# Reading a minibinder's interface with an archease-like protein

The target is the archease-like protein of Dictyostelium discoideum.

Target sequence: MESYGLGQLKNFEYLDHTADIMFHTWGKDLKEALEQMVLIMNNYMVELDSVELDDSATEQTISVNGHDMDSLLFALLDEFLFVFSTEFIIFKQVQIISFDRENFSIKAIGKGVELDKSKHTTGTEIKAITYSCMKIEENPDKSDIHVIVDI

Starting minibinder: ELRERLKKMNQSNKSDLLVELVREAREYPGFKEILSEFRREDKNSEYLDFMENPERLEELAKAMTEAELRFAFKVVARLLWDLRQ

Predicted structure:
């Protein structure tokens, strides 16, 4: 009796899937690490070295709330991403001006310019902020943040 | 501006605004070409199907959660940006 051979590869396809990228920033304290996280997110979408803050630059105030440090971090990045995605402003400078650790709120000022594809070097669009592998580490002289975003 | 407008709206008004923006986008002469380019990227396909279905725009927008609306606004804003270039 001839046994049927072992199954051979057939009847398949590879389908596209949303890719992920992990951002890692740090600073002398959590405030600085957070500011860097917003900036690296913008830099991933548009190379900040190609962006010049000229007379067209504007400032926006961003206020966010969370119920713990992770959700506050998420809210901060998600709000800045929303501004980029809907108003196409690239933030080259970001400063947290209020950081309420007890009530988990942040007020920040972003300074940037409108995206101009003739001047700016674009990178990859970020689809969403995620909680995957999100980590905030605070030490006396250094804070680190890790965030995964969907692209 | 869109962010500031949305802060003052309830969910029903947000869905109405989304429908208004999709209808505006559909009036641009390059709408189908740009939408085809977006579809080739295959990152937002369910929202692209929504925007191609004028008969059900209001129904589908009203069924969206707040998170879905927020994402849909990002997609339609990018679409309008590309159309206006």
């Amino acid at each position: 009796m001839e046994s049927y051979g072992l199954g051979q590869l057939k009847n398949f396809e590879y389908l596209d899937h949303t890719a992920d990228i992990m951002f890692h920033t740090w600073g002398k304290d959590l405030k600085e690490a957070l500011e860097q996280m917003v900036l690296i997110m913008n830099n991933y979408m548009v190379e900040l070295d190609s962006v010049e803050l000229d007379d067209s630059a504007t400032e926006q105030t961003i206020s966010v709330n969370g119920h713990d440090m992770d959700s506050l971090l998420f809210a901060l990045l998600d709000e800045f991403l929303f501004v980029f995605s809907t108003e196409f402003i690239i933030f080259k400078q970001v400063q947290i001006i209020s950081f309420d650790r007890e009530n988990f709120s942040i007020k920040a000022i972003g300074k940037g310019v409108e995206l101009d594809k003739s001047k700016h070097t674009t990178g990859t669009e970020i689809k969403a902020i995620t909680y995957s592998c999100m980590k905030i580490e605070e030490n006396p002289d250094k804070s680190d943040i890790h965030v995964i975003v969907d692209i | 501006e869109l962010r500031e407008r949305l802060k003052k709206m309830n969910q029903s008004n947000k869905s109405d605004l989304l429908v208004e923006l999709v209808r505006e986008a559909r009036e641009y002469p390059g709408f189908k070409e740009i939408l085809s380019e977006f579809r080739r990227e295959d990152k937002n396909s369910e929202y692209l199907d929504f925007m191609e279905n004028p008969e059900r725009l209001e129904e589908l927008a009203k069924a969206m959660t707040e998170a879905e609306l927020r994402f849909a606004f990002k997609v339609v804003a990018r679409l309008l940006w590309d159309l206006r270039q």

Every structure and binding outcome here is a computed prediction, and none is a laboratory measurement.

## Helix 2 and the two ends of the binder

Is the Q11N mutant predicted to bind worse than the starting design? No, they are comparable. Binder position 11, in helix 2, makes no lasting target contact as glutamine or as the shorter asparagine, which probably explains the indifference. The starting design remains the current lead.

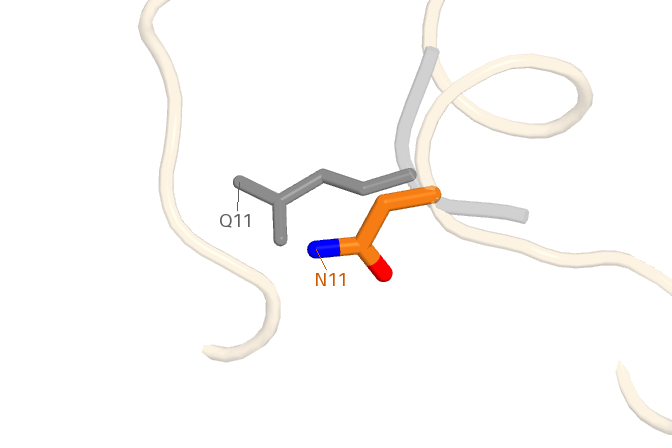
Q11N, with the old side chain gray and the new one orange; target residues, blue in close-ups, are too distant to appear. These views use one predicted model apiece and draw its polar contacts as dashes; the discussion ignores those that don't recur across predictions.

Does E1R+R23E+W81R make a weaker predicted binder? Yes, and it is set aside. In helix 6, binder Trp81 lies against target Phe88 and Leu115. Arginine still reaches both, but brings a positive charge near target Lys117, a plausible cost. Binder Arg1 gains a hydrogen bond to target Gln60, and position 23 stays out of contact. This mutant cannot separate the three effects.

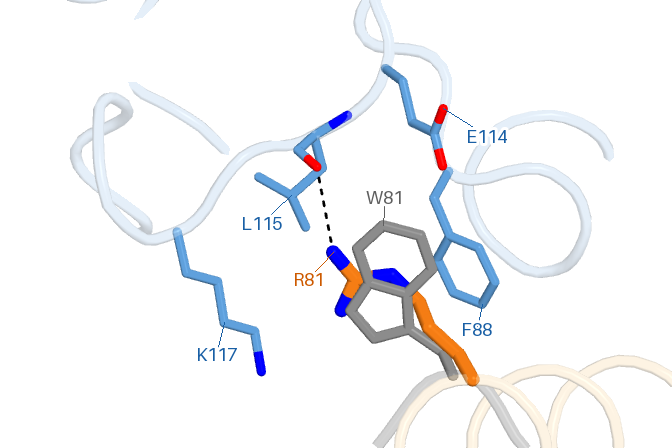
W81R beside target Phe88, Glu114, Leu115 and Lys117.

Is modelled binding preserved, improved or reduced following R3L+R70H+A77K? Greatly reduced. In the current lead, binder Arg3 forms a salt bridge with target Glu79, binder Arg70 pairs with target Asp78 and Glu79, and binder Ala77 rests on target Thr86. Removing both arginines may leave that acidic patch without partners, but the mutant cannot be placed reliably, so its contacts are unknown.

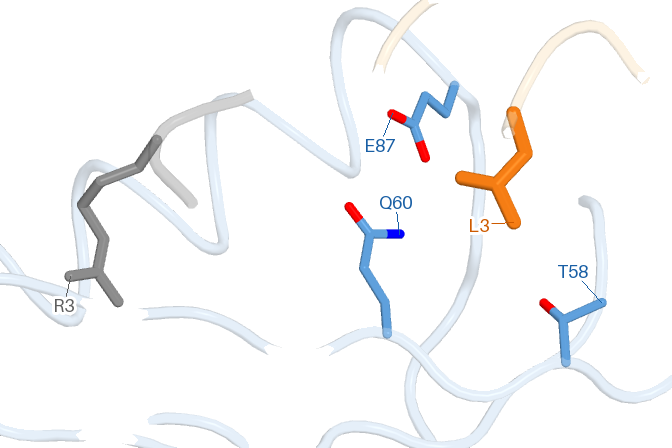
R3L near target Thr58, Gln60 and Glu87, with the old binder laid onto the new pose.

Is E1R alone tolerated without loss of predicted affinity? Yes, and it even brings a gain. In the binder's opening loop, Glu1 hydrogen-bonds through its backbone to target Glu87. Arginine instead lies against target Gln60 and Glu87 and bonds to the backbone of target Glu59. A positive side chain probably suits these acidic surroundings better. This mutant becomes the current lead, and suggests that the earlier loss with E1R came from its companions.

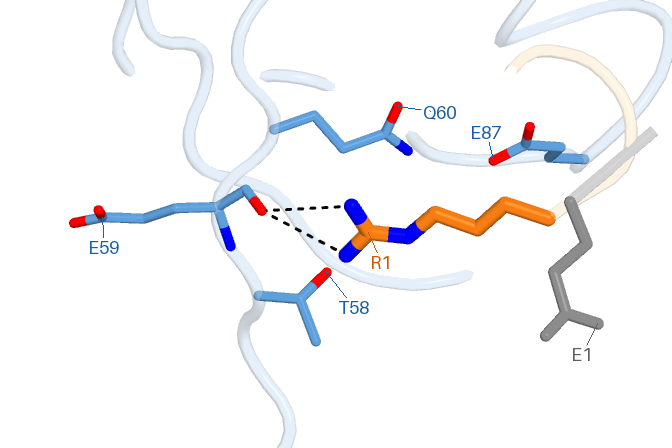
E1R beside target Thr58, Glu59, Gln60 and Glu87.

## Helix 1 and the surface around target Val83

How does R3N compare with the current lead in predicted affinity? It falls short. Binder Arg3, in helix 1, stretches across target Ile62, Phe82 and Val83, bonding to target Gln60, Thr61 and Glu79. Asparagine finds hydrogen bonds to target Thr86 and Glu87 but gives up Ile62 and those three polar partners. It seems too short to span the site.

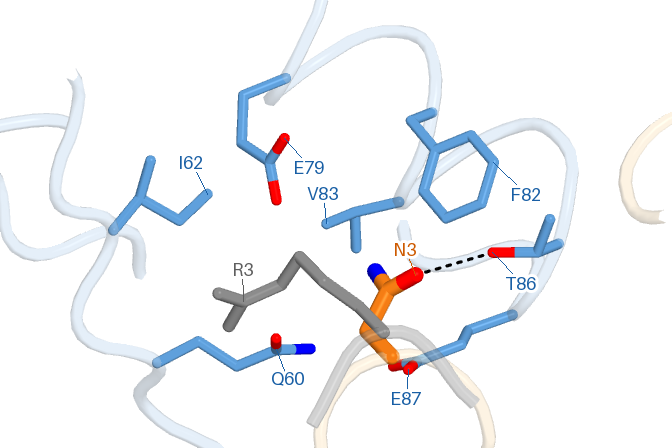
R3N among target Gln60, Ile62, Glu79, Phe82, Val83, Thr86 and Glu87.

Is R3T+R78Y expected to bind worse than the current lead? Yes. Binder Thr3, like asparagine, keeps target Phe82, Val83 and Glu87 but misses Ile62 and Glu79. In helix 6, binder Tyr78 touches target Phe88, whereas the arginine paired with target Glu125. Each change removes a salt bridge, so either could contribute.

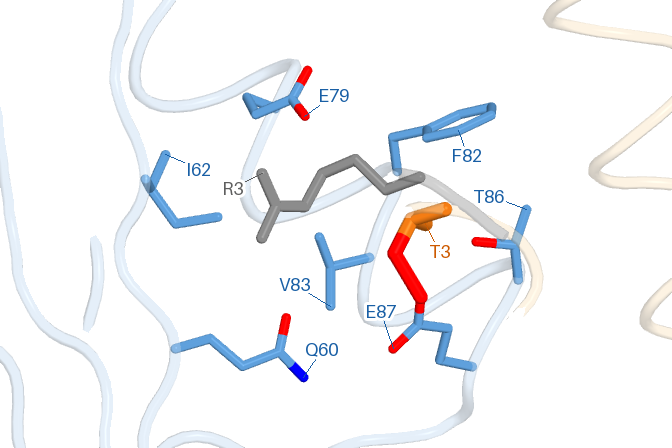
R3T among target Ile62, Glu79, Phe82, Val83 and Glu87.

## Helix 6 and the opening loop

Does R84N weaken computed binding? No, it is essentially unchanged. Near the end of helix 6, neither binder Arg84 nor its replacement holds a steady target contact, so this charge appears dispensable. The change is not kept.

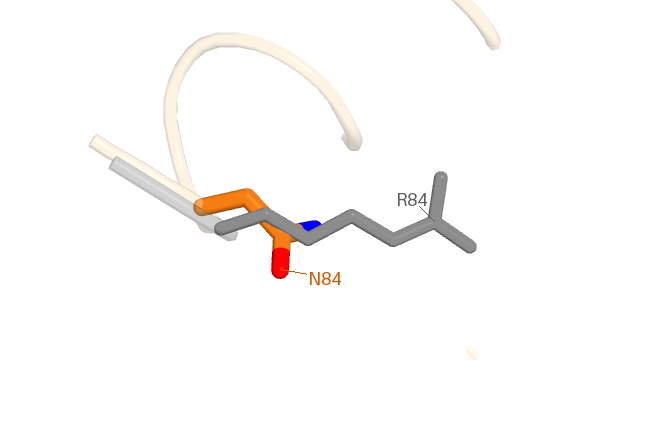
R84N, with no target residue near enough to draw.

Is predicted binding preserved, improved or reduced after F71Y+W81I? Sharply reduced. Binder Phe71 only grazes target Lys127, while binder Trp81 covers target Phe88, Leu115 and Lys117. Isoleucine is hydrophobic but lacks the broad indole face, making W81I the likelier cause. That remains an inference, since the changes come together and the mutant has no trustworthy bound arrangement.

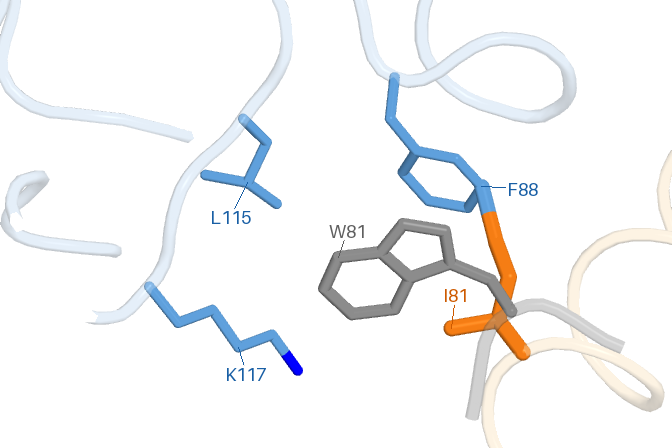
W81I beside target Phe88, Leu115 and Lys117.

Is R1Q tolerated without loss of modelled affinity? No, affinity is predicted to drop. Binder Gln1 still lies against target Gln60 and Glu87, but lacks arginine's charge and its hydrogen bond to the backbone of target Glu59. With glutamate and glutamine both trailing arginine, positive charge looks useful here, and Arg1 stays.

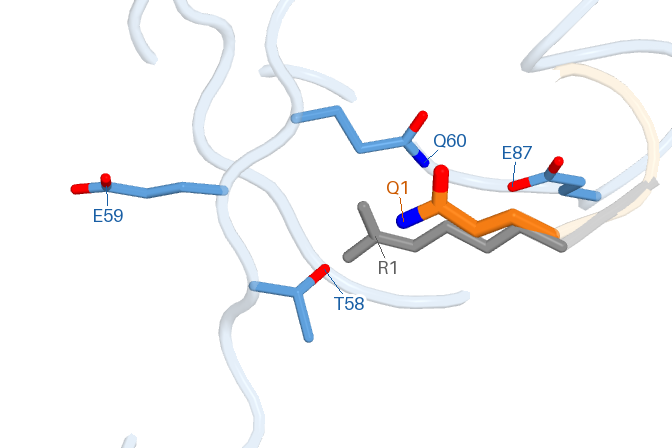
R1Q beside target Thr58, Glu59, Gln60 and Glu87.

## Along the target helix bearing Phe82 and Thr86

How does R3Y+F38R+D42G compare with the current lead in computed affinity? It comes out ahead, and all three changes are carried forward. Binder Tyr3 spreads over target Gln60, Ile62, Phe82, Val83 and Glu87, and replaces the salt bridge to target Glu79 with a hydrogen bond. A ring with a polar tip plausibly suits this partly greasy, partly acidic surface. Binder positions 38, in helix 3, and 42, in a loop, make no steady contact before or after, though they may share the credit.

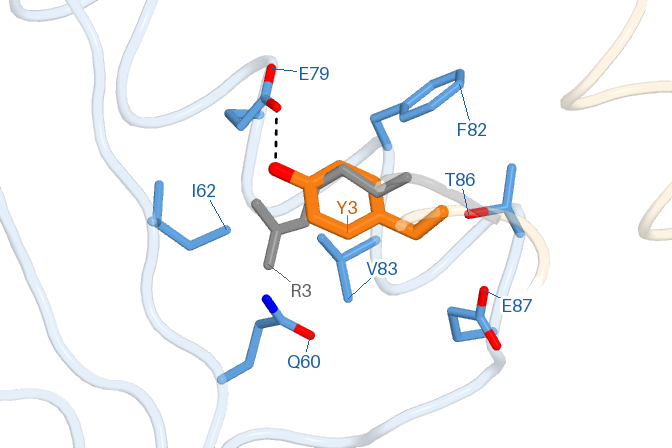
R3Y among target Gln60, Ile62, Glu79, Phe82, Val83 and Glu87.

Is R1T+Y3L+L6D a worse predicted binder than the current lead? Yes, far worse. Binder Thr1 loses touch with the target, and binder Leu3 retains only target Gln60. Binder Leu6 had rested on target Phe82, a contact that aspartate, a poor partner for a nonpolar ring, abandons. Binder Leu2 and Glu4 lose contacts too, suggesting that the start of helix 1 is dislodged.

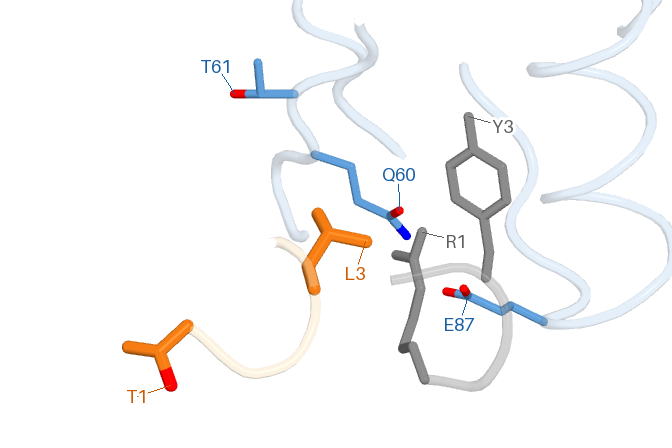
Y3L and R1T near target Gln60, Thr61 and Glu87, with the old binder laid onto the new pose.

Does A77W make the design a weaker binder in the predictions? Yes, much weaker. Binder Ala77, in helix 6, sits against target Thr86. Tryptophan adds a hydrogen bond to that residue's backbone and reaches target Phe88, while binder Arg70 and Phe73 each give up a contact. The large ring may prevent the helix from seating properly, despite its new local interactions.

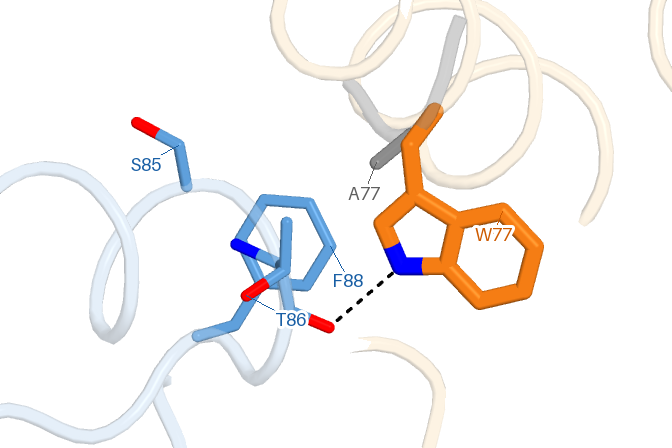
A77W beside target Ser85, Thr86 and Phe88.

Is computed binding preserved, improved or reduced following L6I+E27S? Preserved, and the current lead stays. Binder Ile6 meets target Phe82 as leucine does, so either hydrophobic shape seems to serve. Binder position 27, in helix 2, is out of contact as glutamate or serine.

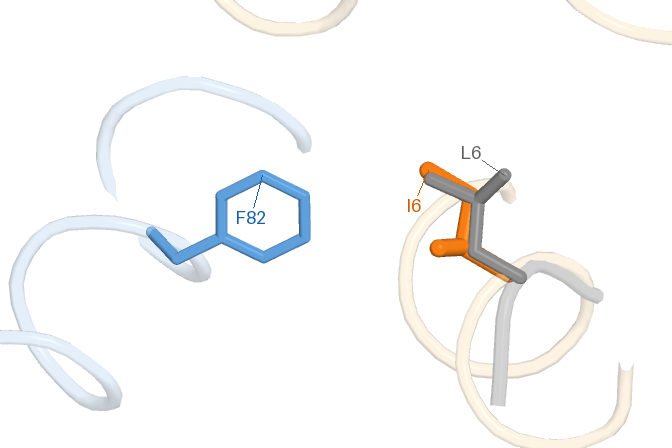
L6I beside target Phe82.

Is F71Y+A77I tolerated without loss of predicted affinity? Yes, it is about level, though neither change is kept. Binder Tyr71 preserves the contact with target Lys127, and binder Ile77 touches target Thr86 and Phe88. Position 77 apparently has room for moderate bulk. Binder Phe73 leaves target Phe82 here as it does with A77W, so that loss alone is unlikely to explain the tryptophan result.

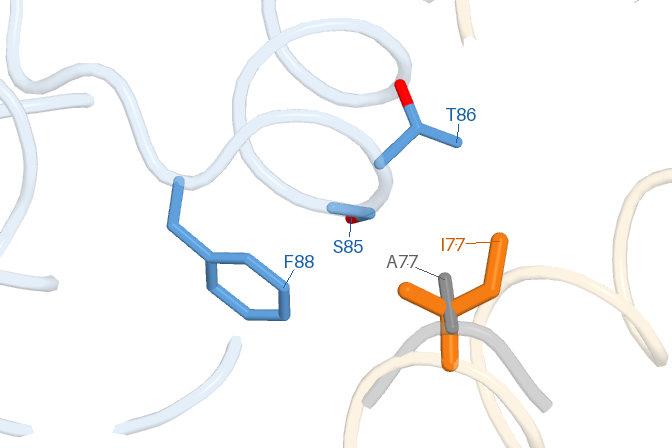
A77I beside target Ser85, Thr86 and Phe88.

## The flanks near target Lys127 and Ile62

How does R40W+F71E+W81M compare with the current lead in expected affinity? It falls behind. Binder Met81 keeps target Phe88 and Leu115 but not Lys117. Binder Glu71 loses the contact with target Lys127 despite their opposite charges, and binder position 40, in helix 3, contacts nothing steadily either way. Losing the indole is again a reasonable suspect, though not an isolated one.

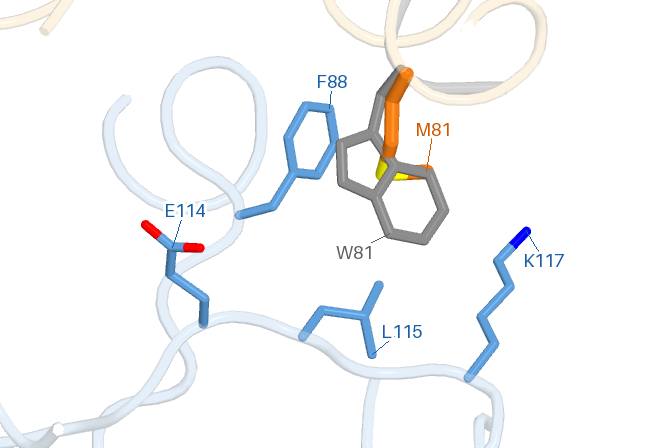
W81M beside target Phe88, Glu114, Leu115 and Lys117.

Is F71Q+L79V predicted to bind worse than the current lead? No, slightly better, and both helix 6 changes are adopted. Binder Gln71 merely brushes target Lys127, where phenylalanine lay against it, and binder position 79 has no steady contact as either residue. The contacts do not explain this small gain.

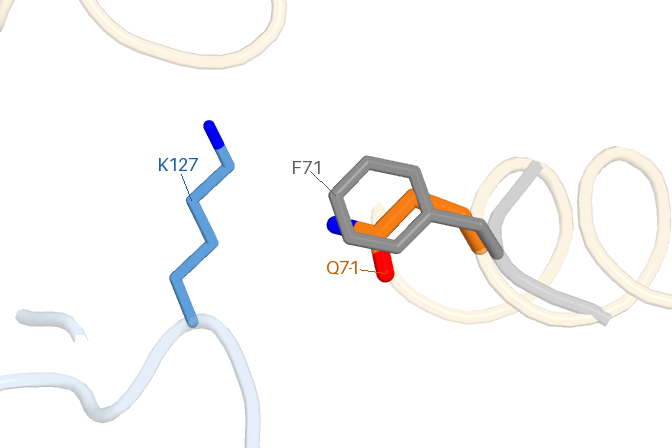
F71Q beside target Lys127.

Does Y3R weaken modelled binding? Yes, slightly, so tyrosine stays. Binder Arg3 recovers its salt bridge to target Glu79 and its hydrogen bonds to target Gln60 and Thr61, but no longer lies against target Glu87. Neighbouring binder residues Leu2 and Glu4 also lose hydrogen bonds. This reversal isolates a small advantage for tyrosine, perhaps because the ring seats helix 1 better.

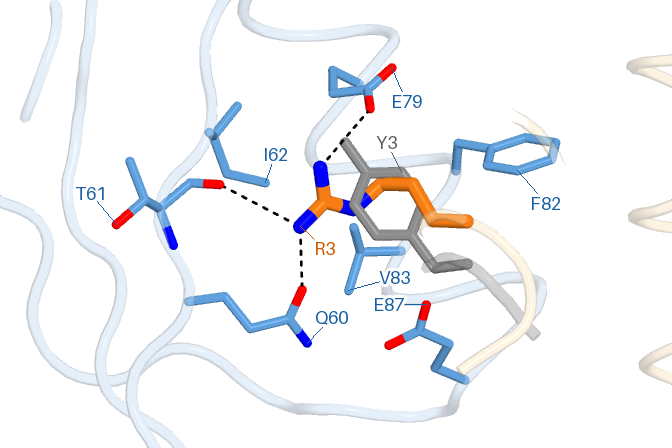
Y3R among target Gln60, Thr61, Ile62, Glu79, Phe82, Val83 and Glu87.

Is predicted binding preserved, improved or reduced by E41T? Preserved, and the change is not kept. Binder Glu41, in helix 3, sits near the like charge of target Glu125. Threonine removes that pairing and just skims target Thr18 and Lys127. The apparent repulsion may cost little, perhaps because water screens it.

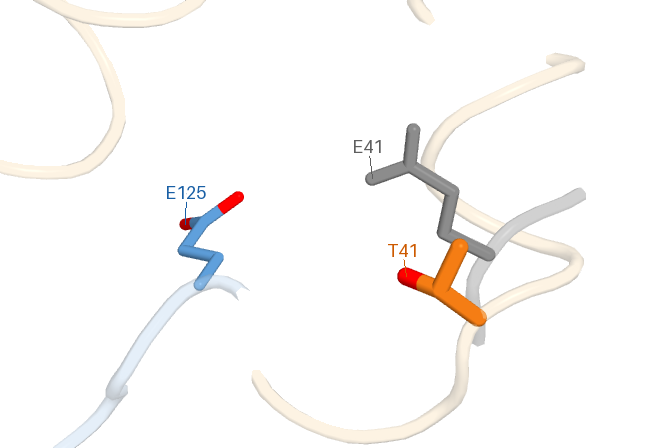
E41T beside target Glu125.

## The interface as a whole

The best design carries E1R+R3Y+F38R+D42G+F71Q+L79V. It is predicted to bind far better than the start, with a confidently modelled interface.

Its sequence: RLYERLKKMNQSNKSDLLVELVREAREYPGFKEILSERRREGKNSEYLDFMENPERLEELAKAMTEAELRQAFKVVARVLWDLRQ

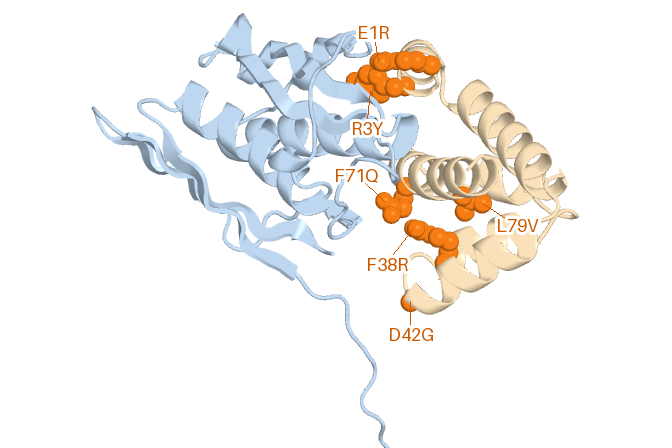
The whole final complex, with the target pale blue, the binder pale orange and side chains that differ from the start as orange spheres.

What, then, does this target want? The predictions favor binder helices 1 and 6 lying against the target's helical stretch from Asp78 to Glu87. At binder position 3 they favor a side chain long enough to cover target Ile62, Phe82 and Val83 while bonding to Glu79: tyrosine first, arginine close behind. Leucine or isoleucine serves at binder position 6. Arginine is preferred at position 1, although it holds no steady contact in the final complex.

In helix 6, the favored design keeps Arg70 against target Asp78 and Glu79, Phe73 and Lys74 against target Phe82, and a small residue at 77 against target Thr86. Binder Trp81 covers target Phe88, Leu115 and Lys117, and binder Arg78 and Arg38 both pair with target Glu125. Support for these arginines and for Trp81 comes only from contacts and combined changes, and binder positions 73 and 74 are untested.

The predictions argue against short polar residues at binder position 3, tryptophan at 77, and stripping the contacts of positions 1, 3 and 6 together. They also counsel keeping the broad aromatic face of Trp81, since every mutant that replaces it is expected to bind worse.